How does a small protein grip a surface where long, charged arginines lie among greasy side chains and exposed backbone? Nonpolar surface is worth burying, but every polar group that loses its water needs a new partner. That is the problem posed by this site on a putative acetyltransferase from Cyanobacteriota, approached here with a 65-residue minibinder. All the structures and binding outcomes described are computed predictions, not measurements.

Target sequence: MTDTAAPVMFQRIDSSQHQATAAALAIYEEAFPLSEQIPRSLVEDRIDSGVYELWVGQRGQEVVFMAILYTLRDSDLVLLGYIATHPEARNQGIGSRFFRQVLTALQERDRYLLLEVELPNEADPMTQRRYGFYQRLGALFLQDVRYILPPLSGGEPTEMCLAIAPGYKTPTLAGDRVRQLLCQLFQEVYERPLSDPLLQTCWQDVPETVYLV

Starting binder, the first lead: MGLDDDLQDLMFRMDDVLEDIYGEDANLGGVFAEFFFYLVGRDDLTNDDIVDESRSFLKKRKAAE

Folding the sequences together gives this model.
């Protein structure tokens, strides 16, 4: 027997003053640790300027889901920055359906999803499972690229992998392009200066050719 | 960036189904992605339903090999 609850409809919101935005940002603040949260006021400013694409999922008028996308400048990559389902709406495939929908929409525009995936480590098997699942969906990881998410609203830096979904049009990227990508993540997405020591740490060891695996 | 908890639950349960039927390190190539995305595109299914239909489909596919 299937659950026949009302469908969740996804809508892009372009104003921090929209009635759905407050509920979406409440889901955001509940779902992510402070170290990964861009401060709420900055998120609101970026929604208003159009830099961040805020998406909400609504069952009727009830907001049950949020996502934030960022299209990197002069690039075919779109960052999936944040994705979260309200705890009371779980087990309904909402996040998975949005993920599928965004991949379909990007394919129509010859674009690809950029993912920040927690670095797999043996001490936390869930990190390994997430990495493997993205690979099964066709995502390709940037081999031998160190990426460190800077602490945003506090906390510690987070080691990440970068991945491109649902695959990519070439088997490699030039190292210079990957260095530019790292600069864009720090500067365009997270408003960190190009002098940030964490960026230098990631940037300096990028291979001349980056394999997508 | 961590996964949405709802998406993560489904991902892990789908991994469990694959391991149960095909064993560790099963590689279905694009077939898994197509099947997964077909099911999640149906807005009438819960995660429980998706897992159940996945198990049924994969058992039939395995048996036909």
């Amino acid at each position: 027997m299937t659950d026949t609850a009302a469908p969740v409809m996804f809508q892009r919101i372009d104003s921090s003053q929209h009635q759905a935005t407050a509920a979406a940002l409440a889901i955001y603040e509940e779902a992510f640790p402070l170290s990964e949260q861009i401060p709420r006021s900055l998120v609101e400013d970026r929604i208003d300027s159009g830099v961040y694409e805020l998406w909400v999922g609504q069952r009727g008028q009830e907001v049950v889901f949020m996502a934030i996308l960022y299209t990197l400048r002069d690039s075919d990559l779109v960052l999936l920055g944040y994705i979260a389902t309200h705890p009371e709406a779980r087990n309904q495939g909402i996040g998975s359906r949005f993920f599928r929908q965004v991949l379909t929409a990007l394919q129509e525009r010859d674009r690809y999803l950029l993912l920040e995936v927690e670095l797999p480590n043996e001490a936390d098997p869930m990190t390994q499972r997430r990495y493997g699942f993205y690979q099964r969906l066709g995502a390709l990881f940037l081999q031998d690229v160190r990426y460190i998410l800077p602490p945003l609203s506090g906390g510690e830096p987070t080691e990440m992998c970068l991945a491109i979904a649902p695959g990519y049009k070439t088997p490699t990227l030039a190292g210079d392009r990957v260095r530019q990508l790292l600069c864009q993540l720090f500067q365009e997405v997270y408003e960190r200066p190009l002098s940030d020591p964490l960026l230098q740490t990631c940037w300096q060891d990028v291979p001349e050719t980056v394999y997508l695996v | 960036m961590g996964l949405d908890d709802d998406l993560q639950d489904l991902m892990f349960r789908m991994d469990d189904v694959l391991e149960d039927i095909y064993g560790e390190d099963a590689n279905l190539g694009g077939v898994f992605a197509e099947f997964f995305f077909y099911l999640v595109g149906r807005d009438d299914l819960t995660n429980d339903d998706i897992v159940d239909e996945s198990r049924s489909f994969l058992k039939k596919r395995k048996a036909a090999e």

## Design 1: F12E/D49E

Problem: What does F12E/D49E do, placing glutamates in the binder's first and third helices?

Solution: Predicted binding is greatly reduced, and the starting binder remains the current lead. Its Phe12 lies against target Met126, Arg129 and Arg130, while its Asp49 only grazes the target. The variant has no reliable placement. Glutamate might seem a natural partner for arginines, but their hydrocarbon stems and flat ends also suit a ring, and losing that packing is the likely cost.

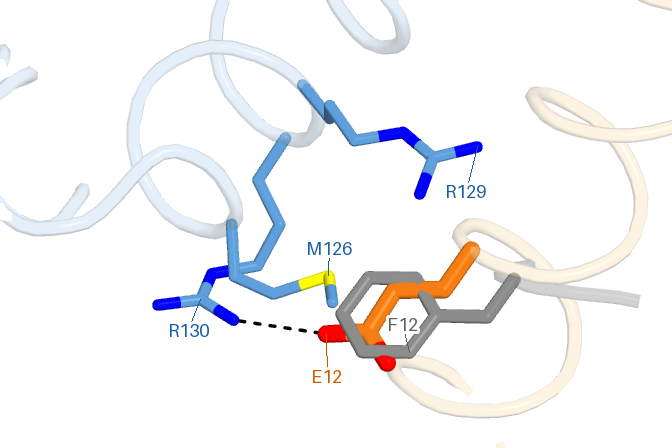
F12E beside target Met126, Arg129 and Arg130, with the old side chain gray, the new one orange and target residues blue. In every panel, a dashed line is a polar contact in that particular model; the text goes by what most predictions agree on, which may be fewer bonds.

## Design 2: M1V/D6Q/D49L

Problem: How does M1V/D6Q/D49L fare, changing the N-terminus and the first and third helices?

Solution: It is predicted to weaken binding and is dropped. In the current lead, Met1 rests on target Tyr82 and Glu116, and binder Asp6 hydrogen-bonds to the backbone of target Asn91 and Ile94. No convincing pose emerges afterward. Valine may lack methionine's reach, and neutral glutamine may suit backbone NH groups less well than aspartate.

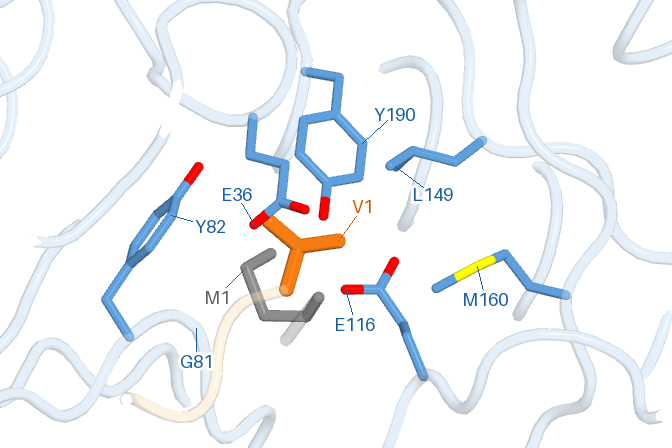
M1V among target residues including Tyr82, Glu116, Leu149 and Met160.

## Design 3: F12S/R13V/D48A

Problem: What happens when F12S/R13V/D48A shortens side chains in the first and third helices?

Solution: Predicted binding is reduced, so the current lead stands. Binder Ser12 merely brushes target Arg129, where the ring covered a broad patch. Binder Arg13 and Asp48 both hydrogen-bond to target Asn91, which their nonpolar replacements cannot do. The binder shifts, and new contacts, such as its Leu3 against target Phe133, apparently fail to compensate.

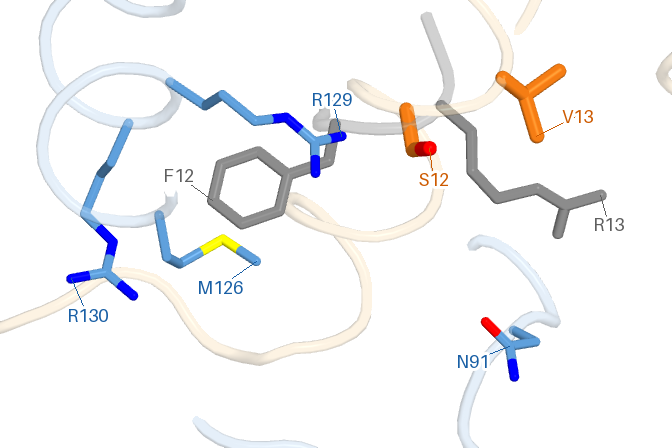
F12S and R13V with target Asn91, Met126, Arg129 and Arg130.

## Design 4: D6N/F32Q/T46Y

Problem: What is the effect of D6N/F32Q/T46Y, spread over the first two helices and a loop?

Solution: These edits are predicted to destabilize the complex severely and are discarded. Binder Phe32 nestles against target Phe133, Arg136 and Leu137, a patch that polar glutamine probably fits poorly. Asparagine keeps the shape of binder Asp6 but removes its charge, and tyrosine adds bulk near target Asn91 and Gln92. The new pose is uncertain, and these effects cannot be separated.

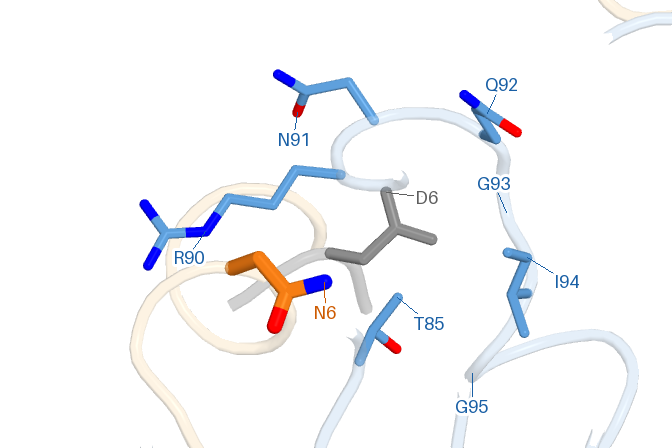
D6N near target Thr85 and the stretch from Arg90 to Gly95.

## Design 5: R13E/F37L/D49L

Problem: With one edit in each helix, where does R13E/F37L/D49L land?

Solution: Predicted binding is sharply reduced, and nothing carries forward. Binder Phe37 sits against target Phe99, Arg100, Leu103 and Leu137, and leucine may fill that space less well. The charge reversal at binder position 13 could also disturb the hydrogen bond to target Asn91. With no dependable pose, both explanations remain tentative.

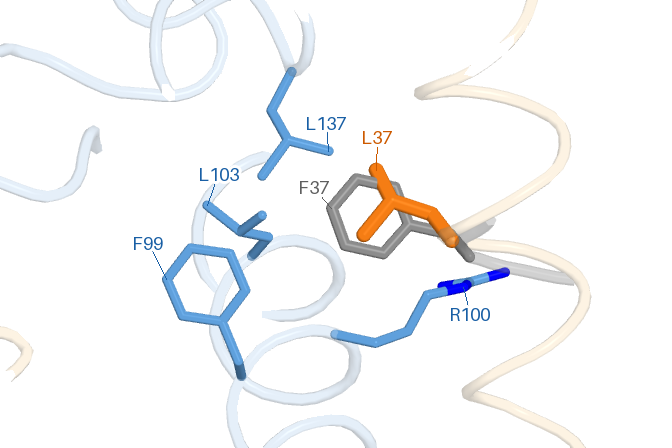
F37L with target Phe99, Arg100, Leu103 and Leu137.

## Design 6: D15F/D43L/T46R

Problem: D15F/D43L/T46R makes the first helix and a later loop less negative. How does the complex respond?

Solution: It is predicted to be strongly destabilized, so the edits are left behind. Binder Asp15 forms a salt bridge with target Arg136, and binder Asp43 lies against target Arg97. Removing acids from beside these arginines plausibly costs electrostatic attraction, although the variant cannot be placed well enough to check.

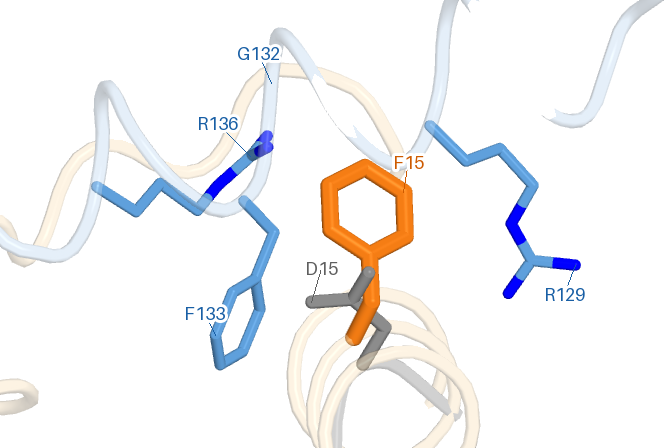
D15F beside target Arg129, Gly132, Phe133 and Arg136.

## Design 7: L3R/D16E

Problem: What comes of L3R/D16E, which adds a charge to the N-terminal loop and lengthens an acid in the first helix?

Solution: The pair is predicted to weaken binding and is not kept. Binder Arg3 gains a salt bridge to target Glu36 but gives up leucine's packing against target Arg130 and Tyr134. Binder Glu16 preserves the bridge to target Arg129, while binder Phe32 loses contact with target Arg136. The new ion pair seems not to repay the lost packing.

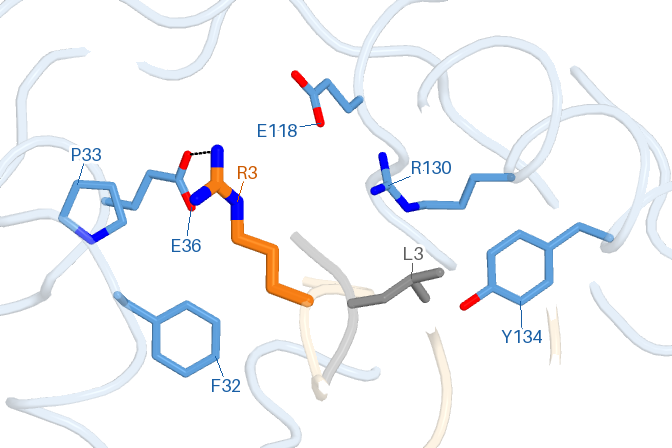
L3R among target residues including Glu36, Arg130 and Tyr134.

## Design 8: D9E/R13T/N47G

Problem: How does D9E/R13T/N47G, in the first and third helices, compare with the current lead?

Solution: Predicted binding is reduced, and the lead holds. Binder Asn47 fits against target Asn91 and hydrogen-bonds to the backbone there and at Gly93. Glycine removes the side chain and may loosen the helix, while threonine may not reach target Asn91 as binder Arg13 does. Binder Asp9 has little contact to lose. The resulting arrangement is unresolved.

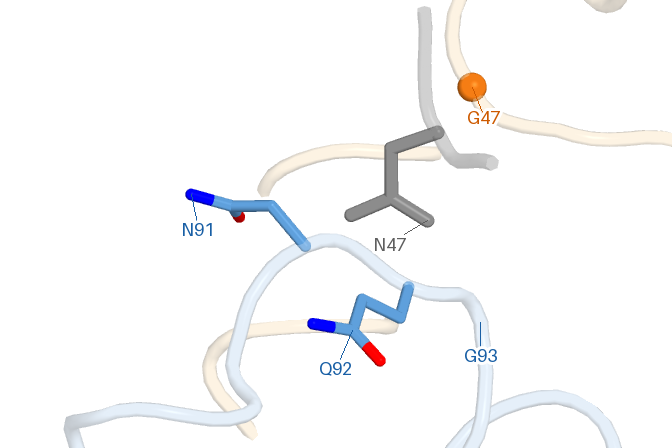
N47G next to target Asn91, Gln92 and Gly93.

## Design 9: F37M/D43L

Problem: What does F37M/D43L do in the second helix and the loop that follows?

Solution: It is predicted to destabilize the complex and is set aside. Flexible methionine replaces the ring lying against target Phe99 and Leu103, and leucine removes the acid beside target Arg97. Either could be responsible, and there is no trustworthy pose to distinguish them.

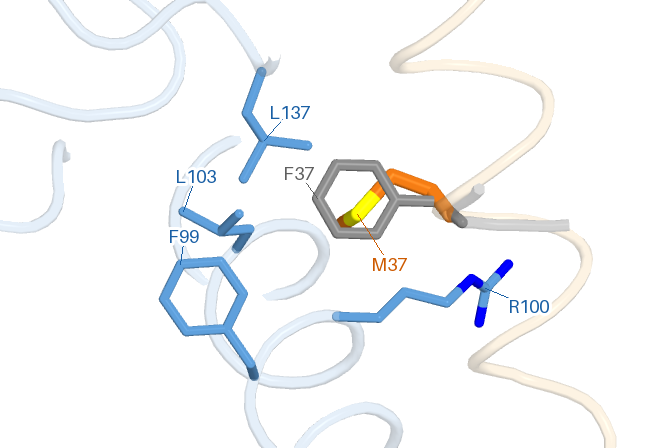
F37M with target Phe99, Arg100, Leu103 and Leu137.

## Design 10: D9H/D15Y/L18Q

Problem: What if all the edits fall in the first helix, as in D9H/D15Y/L18Q?

Solution: Predicted binding is greatly reduced, leaving the current lead in place. Its Asp15 and Leu18 both engage target Arg136, one through charge and the other through packing. Tyrosine cannot form the salt bridge, and glutamine offers less nonpolar surface. No clear binding mode results, perhaps because both holds on that arginine change together.

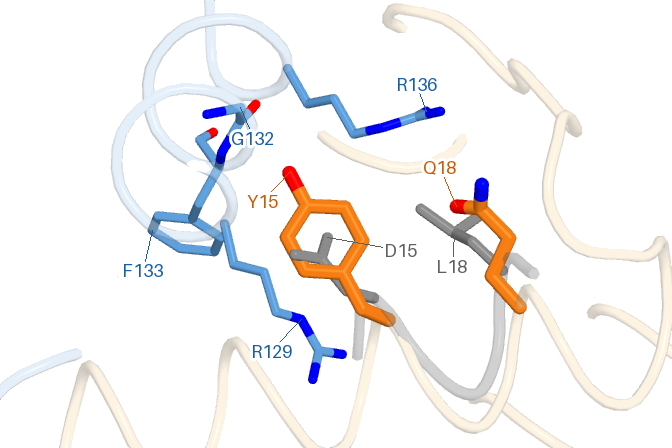
D15Y and L18Q near target Arg129, Gly132, Phe133 and Arg136.

## Design 11: D6Y/F12E/D43Y

Problem: D6Y/F12E/D43Y swaps acids and rings in the first helix and a later loop. What is the net effect?

Solution: The set is predicted to weaken binding drastically and is rejected. Binder Tyr6 may be too bulky for the target's turn around Asn91, where aspartate bonds to the backbone. The binder also loses its ring beside target Met126 and its acid beside target Arg97. Where it would now sit is unclear.

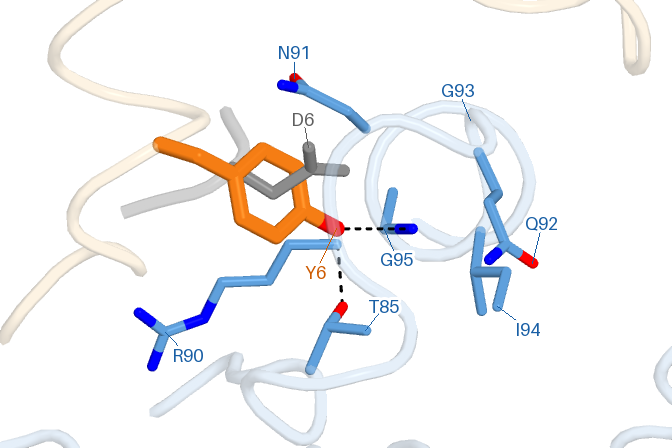
D6Y beside target Thr85 and residues Arg90 through Gly95.

## Design 12: G2R/D20E

Problem: What follows from G2R/D20E, which adds a charge to the N-terminal loop and extends an acid in the first helix?

Solution: Predicted binding is greatly improved, and this becomes the current lead. Where glycine hardly reached the target, binder Arg2 lies against target Phe32 and Tyr82 and forms a salt bridge with Glu36. Its backbone also pairs with that of target Gly81 and Ile83.

Binder Met1 moves from target Tyr82 to a largely nonpolar pocket of Leu80, Leu115 and Tyr134, though some packing by binder Leu3 and Asp4 is lost. Binder position 20 makes no lasting contact before or after, so G2R is the likelier cause, but it is not tested alone.

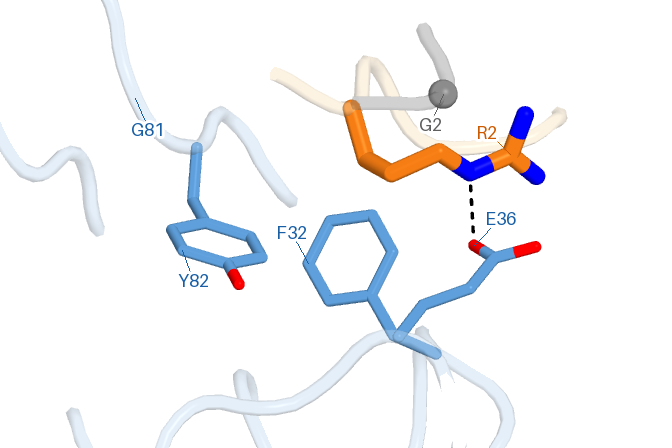
G2R with target Phe32, Glu36, Gly81 and Tyr82.

## Design 13: L18V/F32Y/F37I

Problem: How does L18V/F32Y/F37I fare, reshaping hydrophobic residues in the first two helices?

Solution: It is predicted to strengthen binding, and all three edits join the current lead. Binder Tyr32 keeps the ring's packing on target Phe133, Arg136 and Leu137 and adds a backbone-to-backbone hydrogen bond with Arg136. Binder Val18 still touches that arginine, now joined by binder Val31, and binder Ala33 reaches target Pro166.

Before these edits, binder Phe37 has already left its original patch for target Gln107, which isoleucine only skims. That move may explain why the ring is now dispensable. No single edit can be credited with the gain.

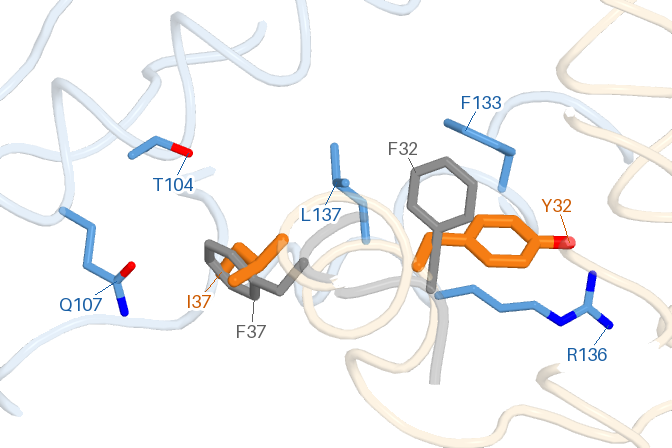
F32Y and F37I with target Thr104, Gln107, Phe133, Arg136 and Leu137.

## Design 14: R2M/D16E/V18L

Problem: What does R2M/D16E/V18L do to the N-terminal loop and first helix?

Solution: It is predicted to destabilize the complex severely, so the current lead stays. Methionine is long, but it cannot reproduce the salt bridge from binder Arg2 to target Glu36. That loss is the main suspect, since binder Glu16 and Leu18 have each engaged their target arginines in earlier designs. The variant has no settled pose, however, and the other edits may contribute.

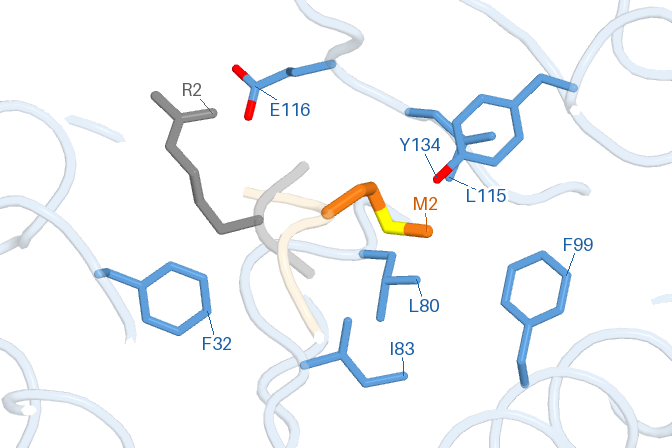
R2M with target residues including Phe32, Leu80, Leu115 and Tyr134.

## Design 15: D5E/V18Y/G29K

Problem: What happens when D5E/V18Y/G29K enlarges side chains in the first helix and the following loop?

Solution: Predicted binding is improved, and the edits are kept. Binder Asp5 has no consistent contact in the current lead, whereas the longer Glu5 reaches target Arg90, restoring a salt bridge seen in the starting binder. Binder Tyr18 continues the packing against target Arg136, and binder Lys29 only grazes target Gln135, Arg136 and Val213. The salt bridge is a plausible explanation, though it is not isolated.

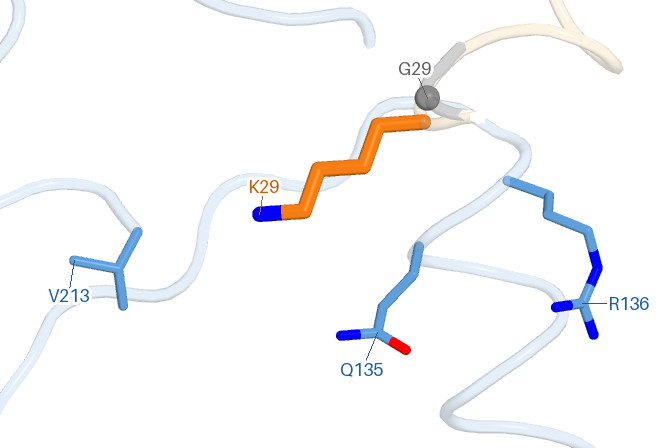
G29K near target Gln135, Arg136 and Val213.

## What this target wants

Design 15 is the best overall, with predicted binding greatly improved over the start. It carries G2R/D5E/V18Y/D20E/G29K/F32Y/F37I, position 18 having begun as leucine.

Final sequence: MRLDEDLQDLMFRMDDVYEEIYGEDANLKGVYAEFFIYLVGRDDLTNDDIVDESRSFLKKRKAAE

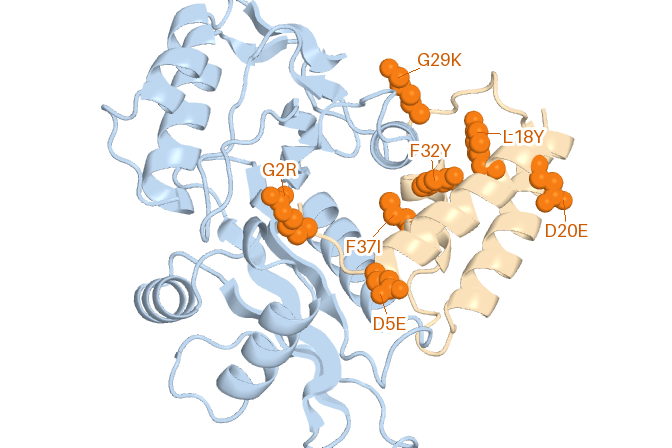
The whole final complex, with the target pale blue, the binder pale orange and side chains that differ from the start as orange spheres.

The predictions favor an anchored N-terminus, with binder Met1 in the nonpolar pocket, binder Arg2 paired with target Glu36, and the backbone hydrogen-bonded to the target's strands. Along the first helix, they favor acids at binder positions 5, 15 and 16, facing target Arg90, Arg136 and Arg129 respectively.

The target's arginines also appear to want packing. The favored binder has rings at positions 12 and 32 and nonpolar surface at 18, where leucine, valine and tyrosine all make contact. Its compact, polar Asp6 and Asn47 supply hydrogen bonds to the target backbone around Asn91.

Since every design combines edits, the cautions are inferences. The predictions argue against replacing those rings with nonaromatic polar residues, removing the charge at binder positions 2, 6, 15 or 43, cutting binder Asn47 to glycine, or trading the packing of binder Leu3 for a salt bridge.